Biochemist: The target is a bacterial YdhG-like domain-containing protein, with this sequence: MPRPTTIAEYLQAAPREGQPHLRRLYALLKRVAPNAQEAIKWGNPFFVEPRFVFAFSAHKAHVNFVPSAASLAAFGEELKSYRTTQNMLQLPYDQPLPEDLIRRIAEHCVQTVSEREDAGFW

The starting nanobody is: EVQLVESGGGLVQPGGSLRLSCVGSGRTLGGFQLGWYRQAPGQEPEFLARINFFDETDYADSVKGRFTISRDLAKSTVYLQMDYLKPEDTAVYYCNALDFLDELDAWGQGTQVTVSS

Predicted structure:
């Protein structure tokens, strides 16, 4: 199988059970960051403008949404009912996608990136 | 500007275990690909393990099954758990943090691991 080089190809190759969640997540993130460049890094989708904004990775039973660590921490109270790792929000395919929460976290990522004065990617 | 400091090295008998730590400061470690390397006297540096932005891991064949990389972003620390140590594992061990765009390539000062009977 050729490795995906675009997010569209990535979504098409993703586990069938997850494709509705992944397509909805992608549409949501693209709406939040319409001018961000899309890339595949470490085999997974990234949004970059010009620095890291957010990313996601598809797994068999869930998608990991990866905002900045600062943005994830800022929503800690609202994330108590979700499974998180140190830098990722885990979104099971068998549960509704929390679109309003994801949108607000993603907007926080975009705003914090746009306010930076340094040239660092992260 | 990220600074890395390794610790946890020392003298251990063959078959023993050590856990190395690498503490980062200056920037969060979550955005980096983190890795461990080692160099024995007179040898080229050897890649051992890495953990990427998505917690995906990769290991050199020489240590697969014996070494485990992990990270704790709240503590700004990456770990190398080394089990079933052999005399051939004797080396200075270095941690590495690589920027997503390869603009930063930071290394620690190293920590000595000696496996000797």
């Amino acid at each position: 199988m050729p490795r995906p080089t675009t997010i569209a190809e990535y979504l098409q190759a993703a586990p069938r059970e997850g494709q509705p969640h992944l397509r909805r997540l992608y549409a949501l993130l693209k709406r939040v960051a319409p001018n961000a460049q899309e890339a595949i890094k470490w085999g997974n989708p990234f949004f970059v403008e010009p620095r890291f904004v957010f990313a996601f990775s598809a797994h068999k039973a869930h998608v990991n949404f990866v905002p900045s660590a600062a943005s994830l921490a800022a929503f800690g109270e609202e994330l108590k009912s979700y499974r998180t790792t140190q830098n990722m929000l885990q979104l099971p395919y068998d549960q509704p996608l929390p679109e309003d929460l994801i949108r607000r976290i993603a907007e926080h990522c975009v705003q914090t990136v746009s306010e930076r004065e340094d040239a660092g990617f992260w | 500007e990220v600074q890395l400091v390794e610790s946890g090295g020392g003298l251990v008998q063959p078959g023993g275990s050590l856990r190395l730590s690498c503490v980062g400061s200056g920037r969060t470690l979550g955005g980096f690909q983190l890795g461990w390397y080692r160099q024995a006297p007179g040898q080229e540096p050897e890649f051992l393990a890495r953990i990427n932005f998505f917690d995906e891991t990769d290991y050199a064949d020489s240590v697969k099954g014996r070494f485990t990389i992990s990270r704790d972003l709240a503590k700004s620390t990456v770990y190398l758990q080394m089990d079933y140590l052999k005399p051939e594992d004797t080396a200075v061990y270095y941690c590495n943090a690589l920027d997503f765009l390869d603009e930063l390539d930071a290394w620690g000062q190293g920590t000595q691991v000696t496996v000797s009977s």

Structural biologist: Every structure and binding effect we discuss is inferred by computation, not measured.

Biochemist: Numbering each chain sequentially, what happens with tryptophan in place of Gly31, in the nanobody's CDR1?

Structural biologist: Predicted binding is essentially unchanged. Neither the starting design nor the mutant settles into a reliable position on the target, so I can't assign the added ring any contacts. The starting design remains the parent sequence.

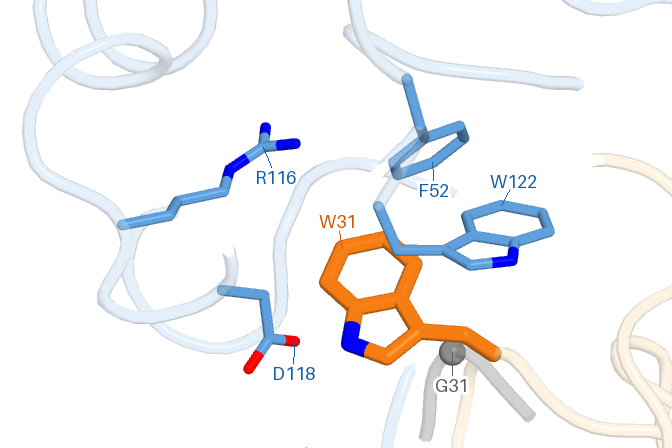
Tryptophan in place of Gly31 with target Phe52, Asp118 and Trp122, showing the old side chain in gray, the new in orange and target residues in blue. The close-ups each come from a single predicted structure, whose polar contacts are dashed; the text goes by what most predictions agree on, which may be fewer bonds.

Biochemist: What about methionine in place of Phe54, in CDR2?

Structural biologist: That is predicted to be harmful. It trades a flat, rigid ring for a flexible hydrophobic chain, but the binding geometry is too uncertain to show what is lost.

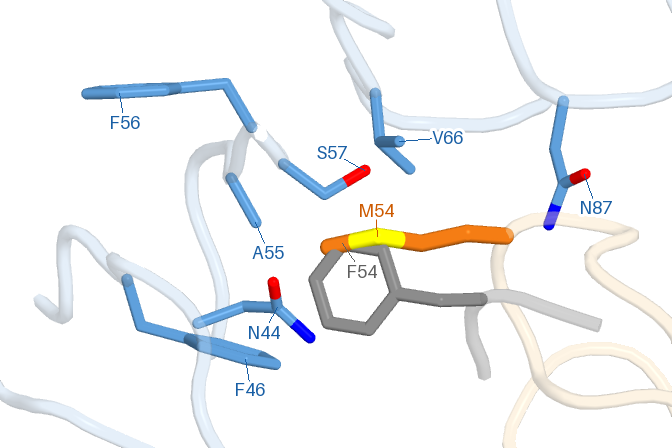
Methionine in place of Phe54, with target Asn44, Phe46, Phe56 and Val66.

Biochemist: And tyrosine in place of Phe54?

Structural biologist: Predicted binding is weaker here too, again without a dependable model of the complex. Tyrosine only adds a hydroxyl, so keeping an aromatic ring is apparently not enough.

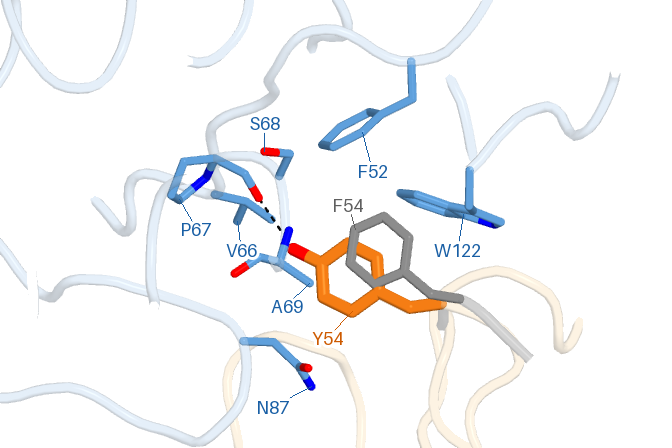
Tyrosine in place of Phe54, with the old binder laid onto the new pose, and target Phe52, Val66 and Asn87.

Biochemist: Glutamine in place of Phe54?

Structural biologist: It is also predicted to be harmful, and the docking remains uncertain. With a flexible chain, a hydroxylated ring and a polar amide all faring worse, I infer that both phenylalanine's shape and its nonpolar character matter. The parent sequence keeps it.

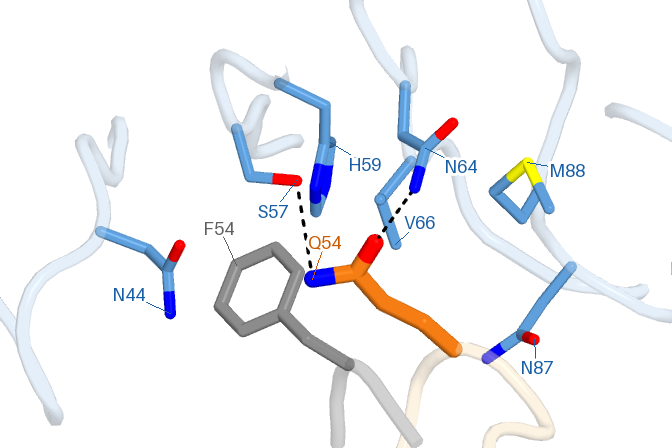
Glutamine in place of Phe54, with target Asn44, Ser57, Asn64 and Val66.

Biochemist: In CDR3, how does methionine in place of Phe100 fare?

Structural biologist: The mutation is predicted to be harmless, though it brings no gain and isn't kept. Both side chains are hydrophobic, but neither complex is defined well enough to compare their packing.

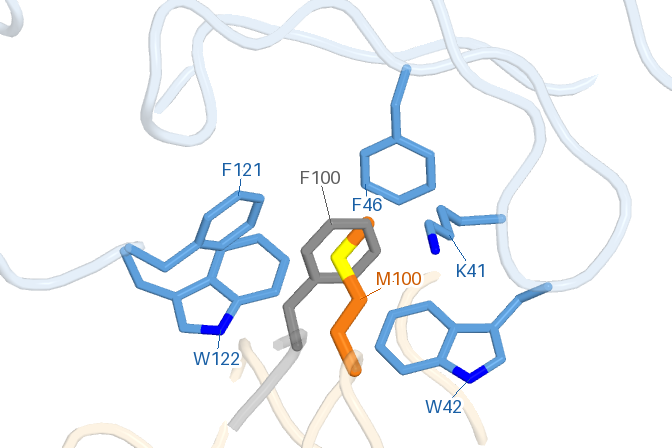
Methionine in place of Phe100, with target Lys41, Trp42 and Phe46.

Biochemist: Take leucine in place of Phe53 and methionine in place of Asp55, both in CDR2, with histidine in place of Phe100.

Structural biologist: Together they make predicted binding weaker. The mutant gives up two phenyl rings and a negative charge, and with no trustworthy placement on the target, I can't single out a cause.

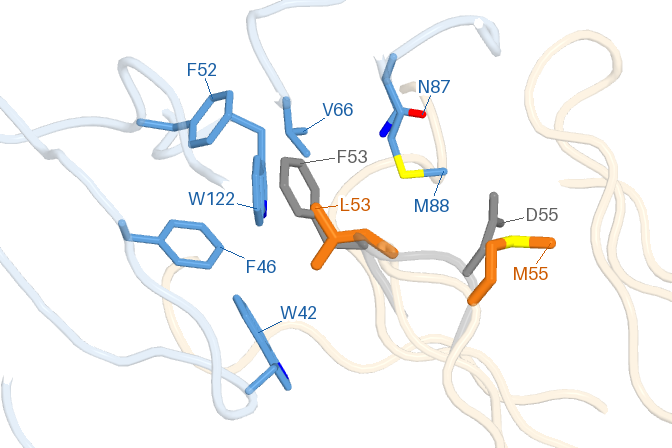
Leucine in place of Phe53 and methionine in place of Asp55, with target Trp42, Phe46, Asn87 and Met88.

Biochemist: What does leucine in place of Gly31 do?

Structural biologist: Predicted binding is stronger, and this mutant becomes the parent sequence. The nanobody now adopts a well-defined position, with its Leu31 resting against Trp122 at the target's C-terminus. Glycine has no side chain to offer that ring. Since tryptophan here brought no gain, a medium-sized aliphatic group seems to suit the site better than sheer bulk.

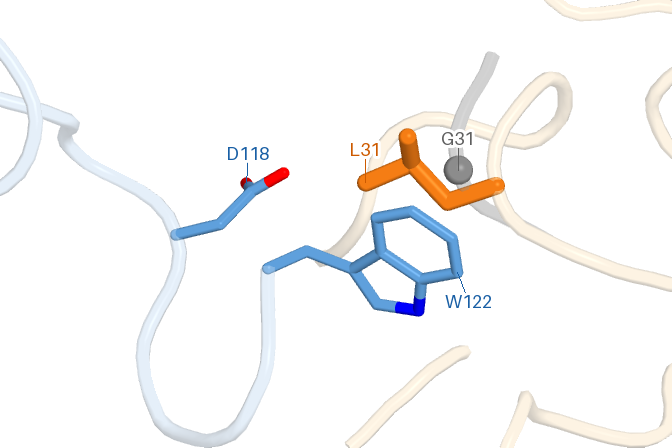
Leucine in place of Gly31, with target Asp118 and Trp122.

Biochemist: Consider isoleucine in place of Phe53, glutamine in place of Glu56 in CDR2, and alanine in place of Phe100.

Structural biologist: The combination is predicted to be harmless, and the parent sequence stands. The nanobody's Phe53 lay against target Trp42, Phe46, Phe52, Val66 and Trp122; isoleucine loses Phe52 and Val66 but keeps the backbone hydrogen bond to target Asn87. Gln56 preserves glutamate's hydrogen bond to target Asn44 and adds contact with His59.

Phe100 touched target Lys41, Trp42, Phe46, Phe121 and Trp122, with a backbone hydrogen bond to Lys41, whereas alanine reaches only Trp42. The nanobody shifts, its Asp102 loses a salt bridge to target Lys41, and its Leu101 meets target Phe121. That repositioning may offset the smaller side chains.

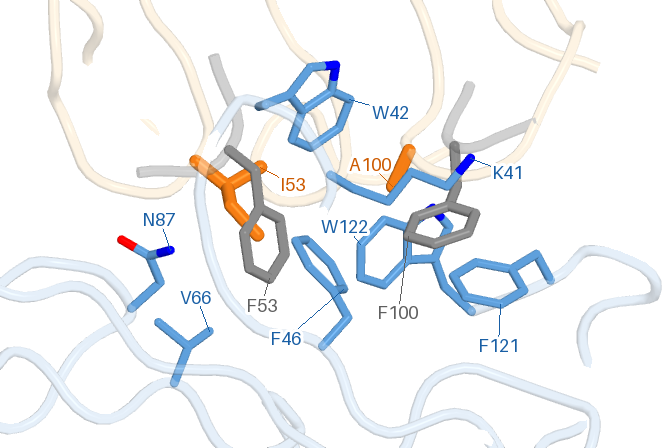
Isoleucine in place of Phe53 and alanine in place of Phe100, with target Lys41, Trp42, Phe46 and Trp122.

Biochemist: And serine in place of Thr28 in CDR1, isoleucine in place of Phe53, and proline in place of Phe100?

Structural biologist: Predicted binding stays about level, so these aren't adopted either. Ser28 loses threonine's faint contact with target Asp118. Ile53 retains only target Trp42, Trp122 and the backbone bond to Asn87, and Pro100 touches just Trp42.

As the nanobody moves, its Gly30 backbone bonds to target Asn87, its Asp99 bonds to target Trp122, and its Leu101 reaches target Phe121. Meanwhile its Leu73 leaves target Gln86 and Asn87, and the Asp102 salt bridge breaks. Gains and losses plausibly cancel.

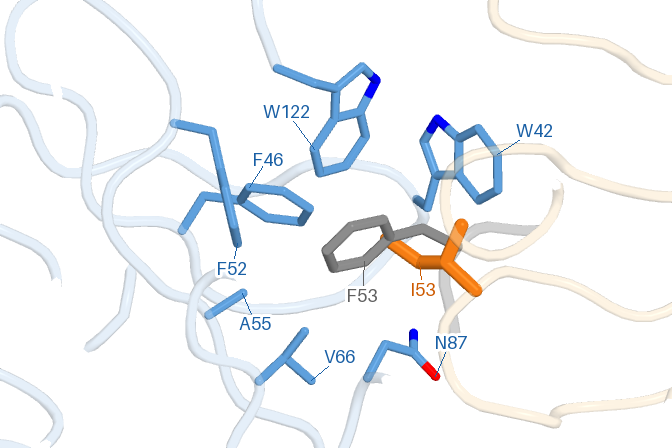
Isoleucine in place of Phe53, with target Trp42, Phe46, Asn87 and Trp122.

Biochemist: How about arginine in place of Thr28?

Structural biologist: It is predicted to be neutral and isn't kept. Threonine only grazes target Asp118, and although arginine could in principle pair with that carboxylate, it forms no lasting contact. The position looks peripheral.

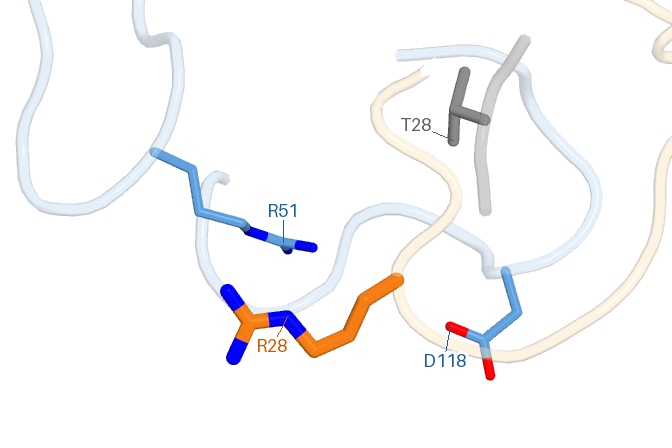
Arginine in place of Thr28, with the old binder laid onto the new pose, and target Arg51 and Asp118.

Biochemist: What about serine in place of Gly30 in CDR1, with threonine in place of Glu103 in CDR3?

Structural biologist: The pair is predicted to be helpful, and both enter the parent sequence. Gly30 had no persistent contact, while serine packs against target Trp122 and hydrogen-bonds to it. The nanobody's Leu31 also gains target Phe121. Position 103 stays clear of the target with either residue. A small polar group beside Trp122 is an attractive explanation, but I can't separate it from removing the glutamate's charge.

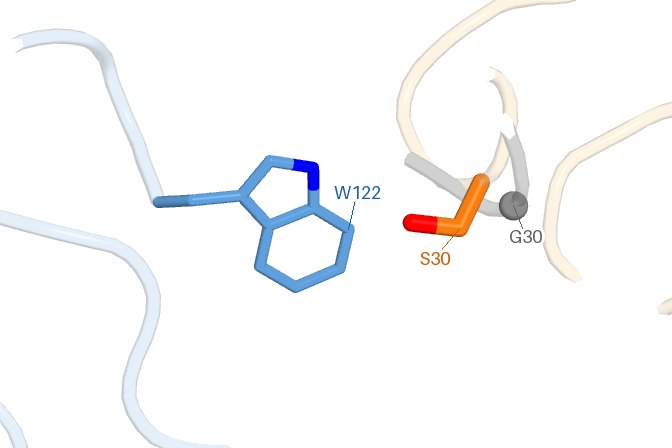
Serine in place of Gly30, with target Trp122.

Biochemist: And proline in place of Phe100, on its own?

Structural biologist: Predicted binding is weaker, so phenylalanine stays. Proline keeps the backbone bond to target Lys41 and contacts with Lys41, Trp42 and Phe121, but no longer reaches Phe46. The nanobody's Asp102 loses its salt bridge, while its Arg71 backbone gains a bond to target Gln86 and its Leu101 touches target Phe121. Reduced aromatic packing may be the cost, though proline was tolerated earlier alongside other mutations in a shifted complex, so context seems to matter.

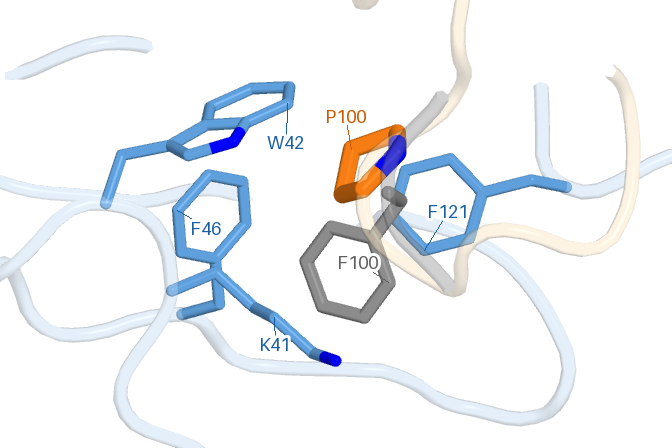
Proline in place of Phe100, with target Lys41, Trp42, Phe46 and Phe121.

Biochemist: What happens with tryptophan in place of Phe53?

Structural biologist: Predicted binding is much weaker, and the mutation is dropped. Phenylalanine sits among target Trp42, Phe46, Phe52, Val66 and Trp122; with tryptophan, the nanobody no longer has a reliable position at all. The double ring is probably too large for this hydrophobic cluster, which accepted the smaller isoleucine in combination mutants.

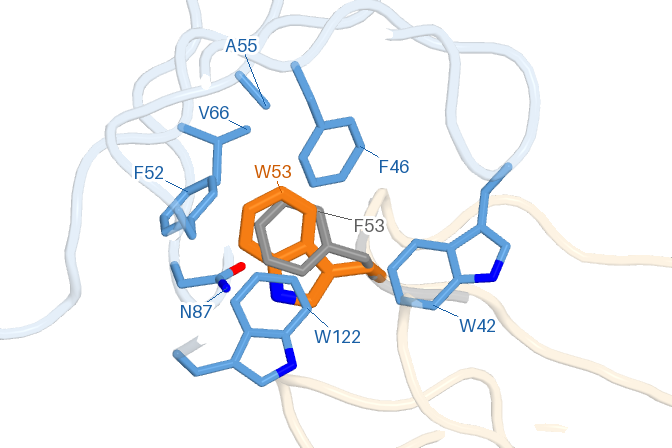
Tryptophan in place of Phe53, with target Trp42, Phe46, Phe52 and Val66.

Biochemist: Histidine in place of Leu101, in CDR3?

Structural biologist: This one is predicted to be helpful and joins the parent sequence. The contacts don't explain why: neither leucine nor histidine consistently touches the target here, and the nanobody's Leu31 and Phe100 both lose target Phe121.

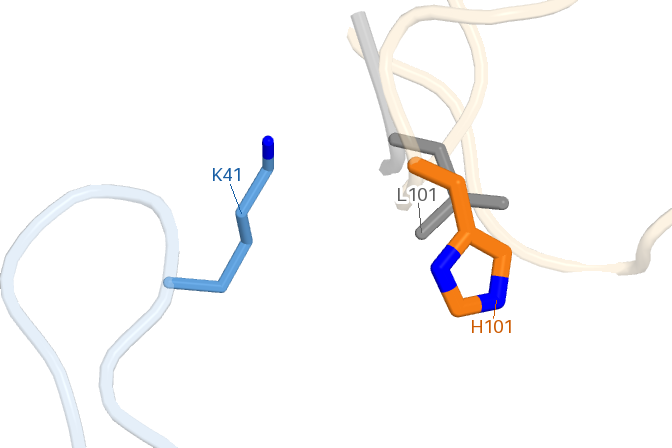
Histidine in place of Leu101, with target Lys41.

Biochemist: Now take isoleucine in place of Phe53, leucine in place of Thr57 in CDR2, and glycine in place of Asp102 in CDR3.

Structural biologist: Predicted binding is stronger, and all three are carried forward. Ile53 keeps target Phe46, Phe52 and the backbone bond to Asn87, giving up Trp42 and Val66. Position 57 makes no stable contact before or after, and Gly102 forfeits the salt bridge to target Lys41.

The nanobody settles differently. Its Ser30 backbone bonds to target Asn87, its Phe54 reaches target Asn64, and its Asp55 exchanges packing against target Met88 for a hydrogen bond to Thr85. Its Asn52 leaves target Trp42, and its Glu56 loses the bond to target Asn44. The new fit may account for the gain, but no single mutation can be credited.

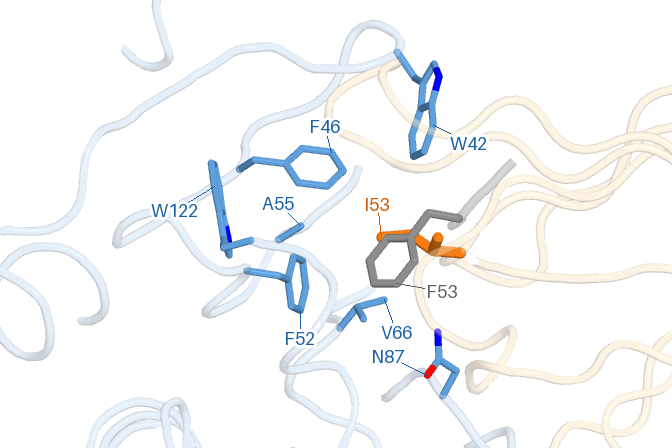
Isoleucine in place of Phe53, with target Trp42, Phe46, Phe52 and Asn87.

Biochemist: What about glutamine in place of Asp55?

Structural biologist: It is predicted to be very harmful, so aspartate stays. Aspartate packs against and hydrogen-bonds to Thr85 in a target loop, whereas the longer, neutral glutamine lies against target Met88 instead. The nanobody also loses its bonds from Ser30 to target Asn87 and Glu56 to target Ser57, and its Phe54 leaves target Asn64. New bonds from its Gln33 to target Trp42 and its Arg71 to target Asn87 evidently don't compensate. The short carboxylate seems to hold the surrounding contacts in register.

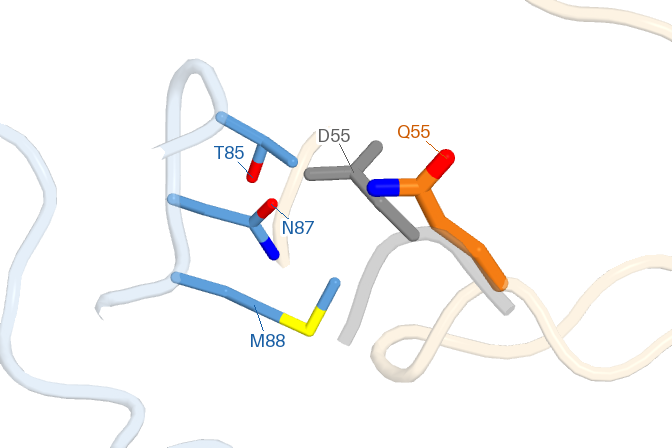
Glutamine in place of Asp55, with target Thr85, Asn87 and Met88.

Biochemist: And tryptophan in place of Phe54?

Structural biologist: Predicted binding becomes far weaker, and the parent sequence is unchanged. Phenylalanine nestles against the target's strands, touching Asn44, Phe46, Ala55, Phe56, Ser57, Asn64 and Val66. With tryptophan, no dependable binding arrangement remains. Given that methionine, tyrosine and glutamine also fared worse in the starting design, I infer a snug site matched to a plain phenyl ring.

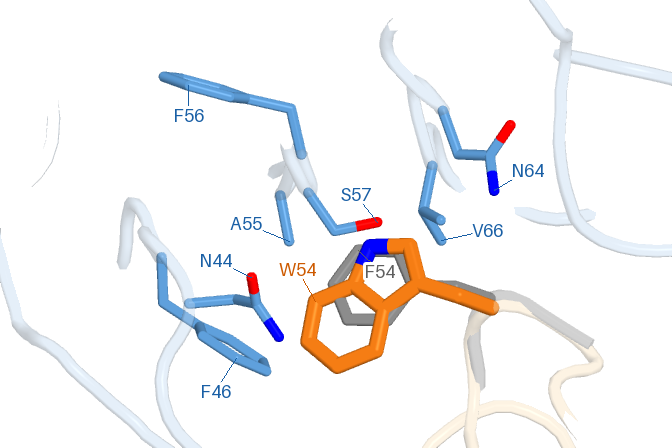
Tryptophan in place of Phe54, with target Asn44, Phe46, Phe56, Asn64 and Val66.

Biochemist: How does lysine in place of Leu98, in CDR3, fare?

Structural biologist: The mutation is predicted to be helpful, giving a new parent sequence. Both residues merely brush target Trp42, so direct contacts offer no explanation. Replacing a hydrophobic side chain with a charged one could affect the loop's solvation or conformation, but that is conjecture.

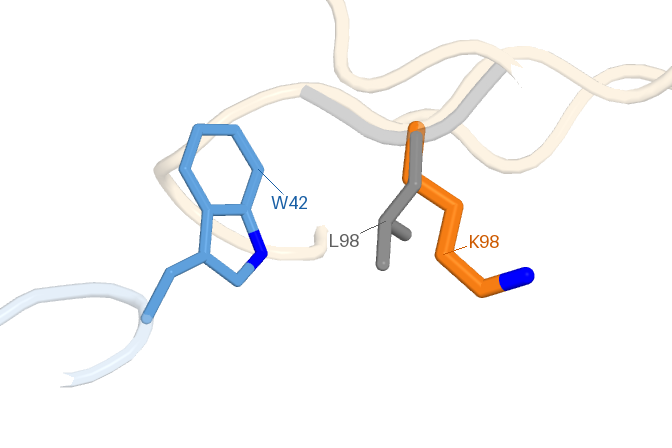
Lysine in place of Leu98, with target Trp42.

Biochemist: And methionine in place of Arg27, in CDR1?

Structural biologist: It is predicted to be harmless, with no gain, and isn't adopted. Arginine rests against target Ala119, while methionine makes no sustained contact. The nanobody's Thr28 gains a hydrogen bond to target Asp118 and its His101 touches target Pro50, perhaps balancing the loss.

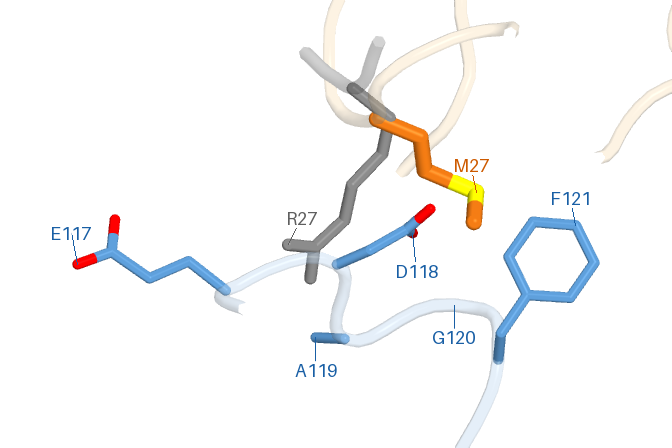
Methionine in place of Arg27, with target Asp118, Ala119 and Gly120.

Biochemist: Which design is best overall?

Structural biologist: The one carrying Ser30, Leu31, Ile53, Leu57, Lys98, His101, Gly102 and Thr103. Its predicted binding is far stronger than the starting design's, and its interface is modelled with confidence. Its sequence is: EVQLVESGGGLVQPGGSLRLSCVGSGRTLSLFQLGWYRQAPGQEPEFLARINIFDELDYADSVKGRFTISRDLAKSTVYLQMDYLKPEDTAVYYCNAKDFHGTLDAWGQGTQVTVSS

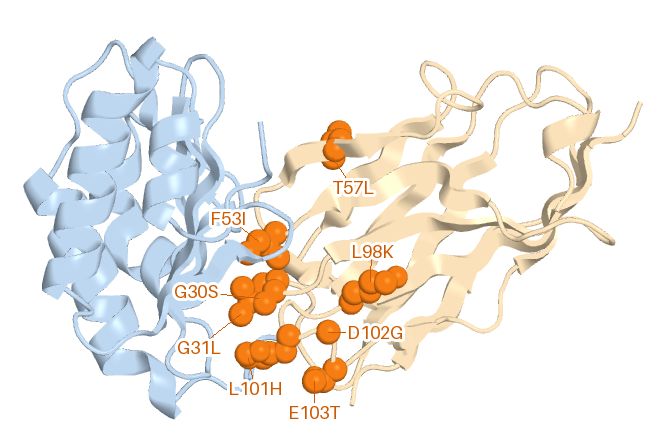
The whole final complex, with the target in pale blue, the binder in pale orange and side chains that differ from the start as orange spheres.

Biochemist: So what does this target want from a binder?

Structural biologist: The predictions favor closely fitted hydrophobic side chains on its aromatic-rich surface. The nanobody's Phe54 lies on the strands around target Phe46 and Val66, and no replacement tried matches it. Its Ile53 meets target Trp42, Phe46 and Phe52, while its Phe100 covers those residues along with Lys41, Val48 and Gly120, though position 100 looks more forgiving. At position 31 the preference is for a medium-sized aliphatic residue, with leucine finally lying against target Phe52 and Gly120.

Around that core, the models favor well-placed hydrogen bonds, notably from the nanobody's short, acidic Asp55 to target Thr85. Its Glu56 bonds to target Ser57, His59 and Asn64, its Ser30 and Ile53 backbones to target Asn87, and its framework Asp72 and Leu73 backbone to target Gln86. Its His101 ends up bonded to the backbone of target Pro50 and resting against Trp122. Lysine is preferred to leucine at nanobody position 98, for unclear reasons, and the salt bridge to target Lys41 appears dispensable.

Above all, the predictions argue against tryptophan at nanobody positions 53 and 54 and glutamine at 55. They also disfavor methionine, tyrosine or glutamine at 54, and proline as a lone mutation at 100.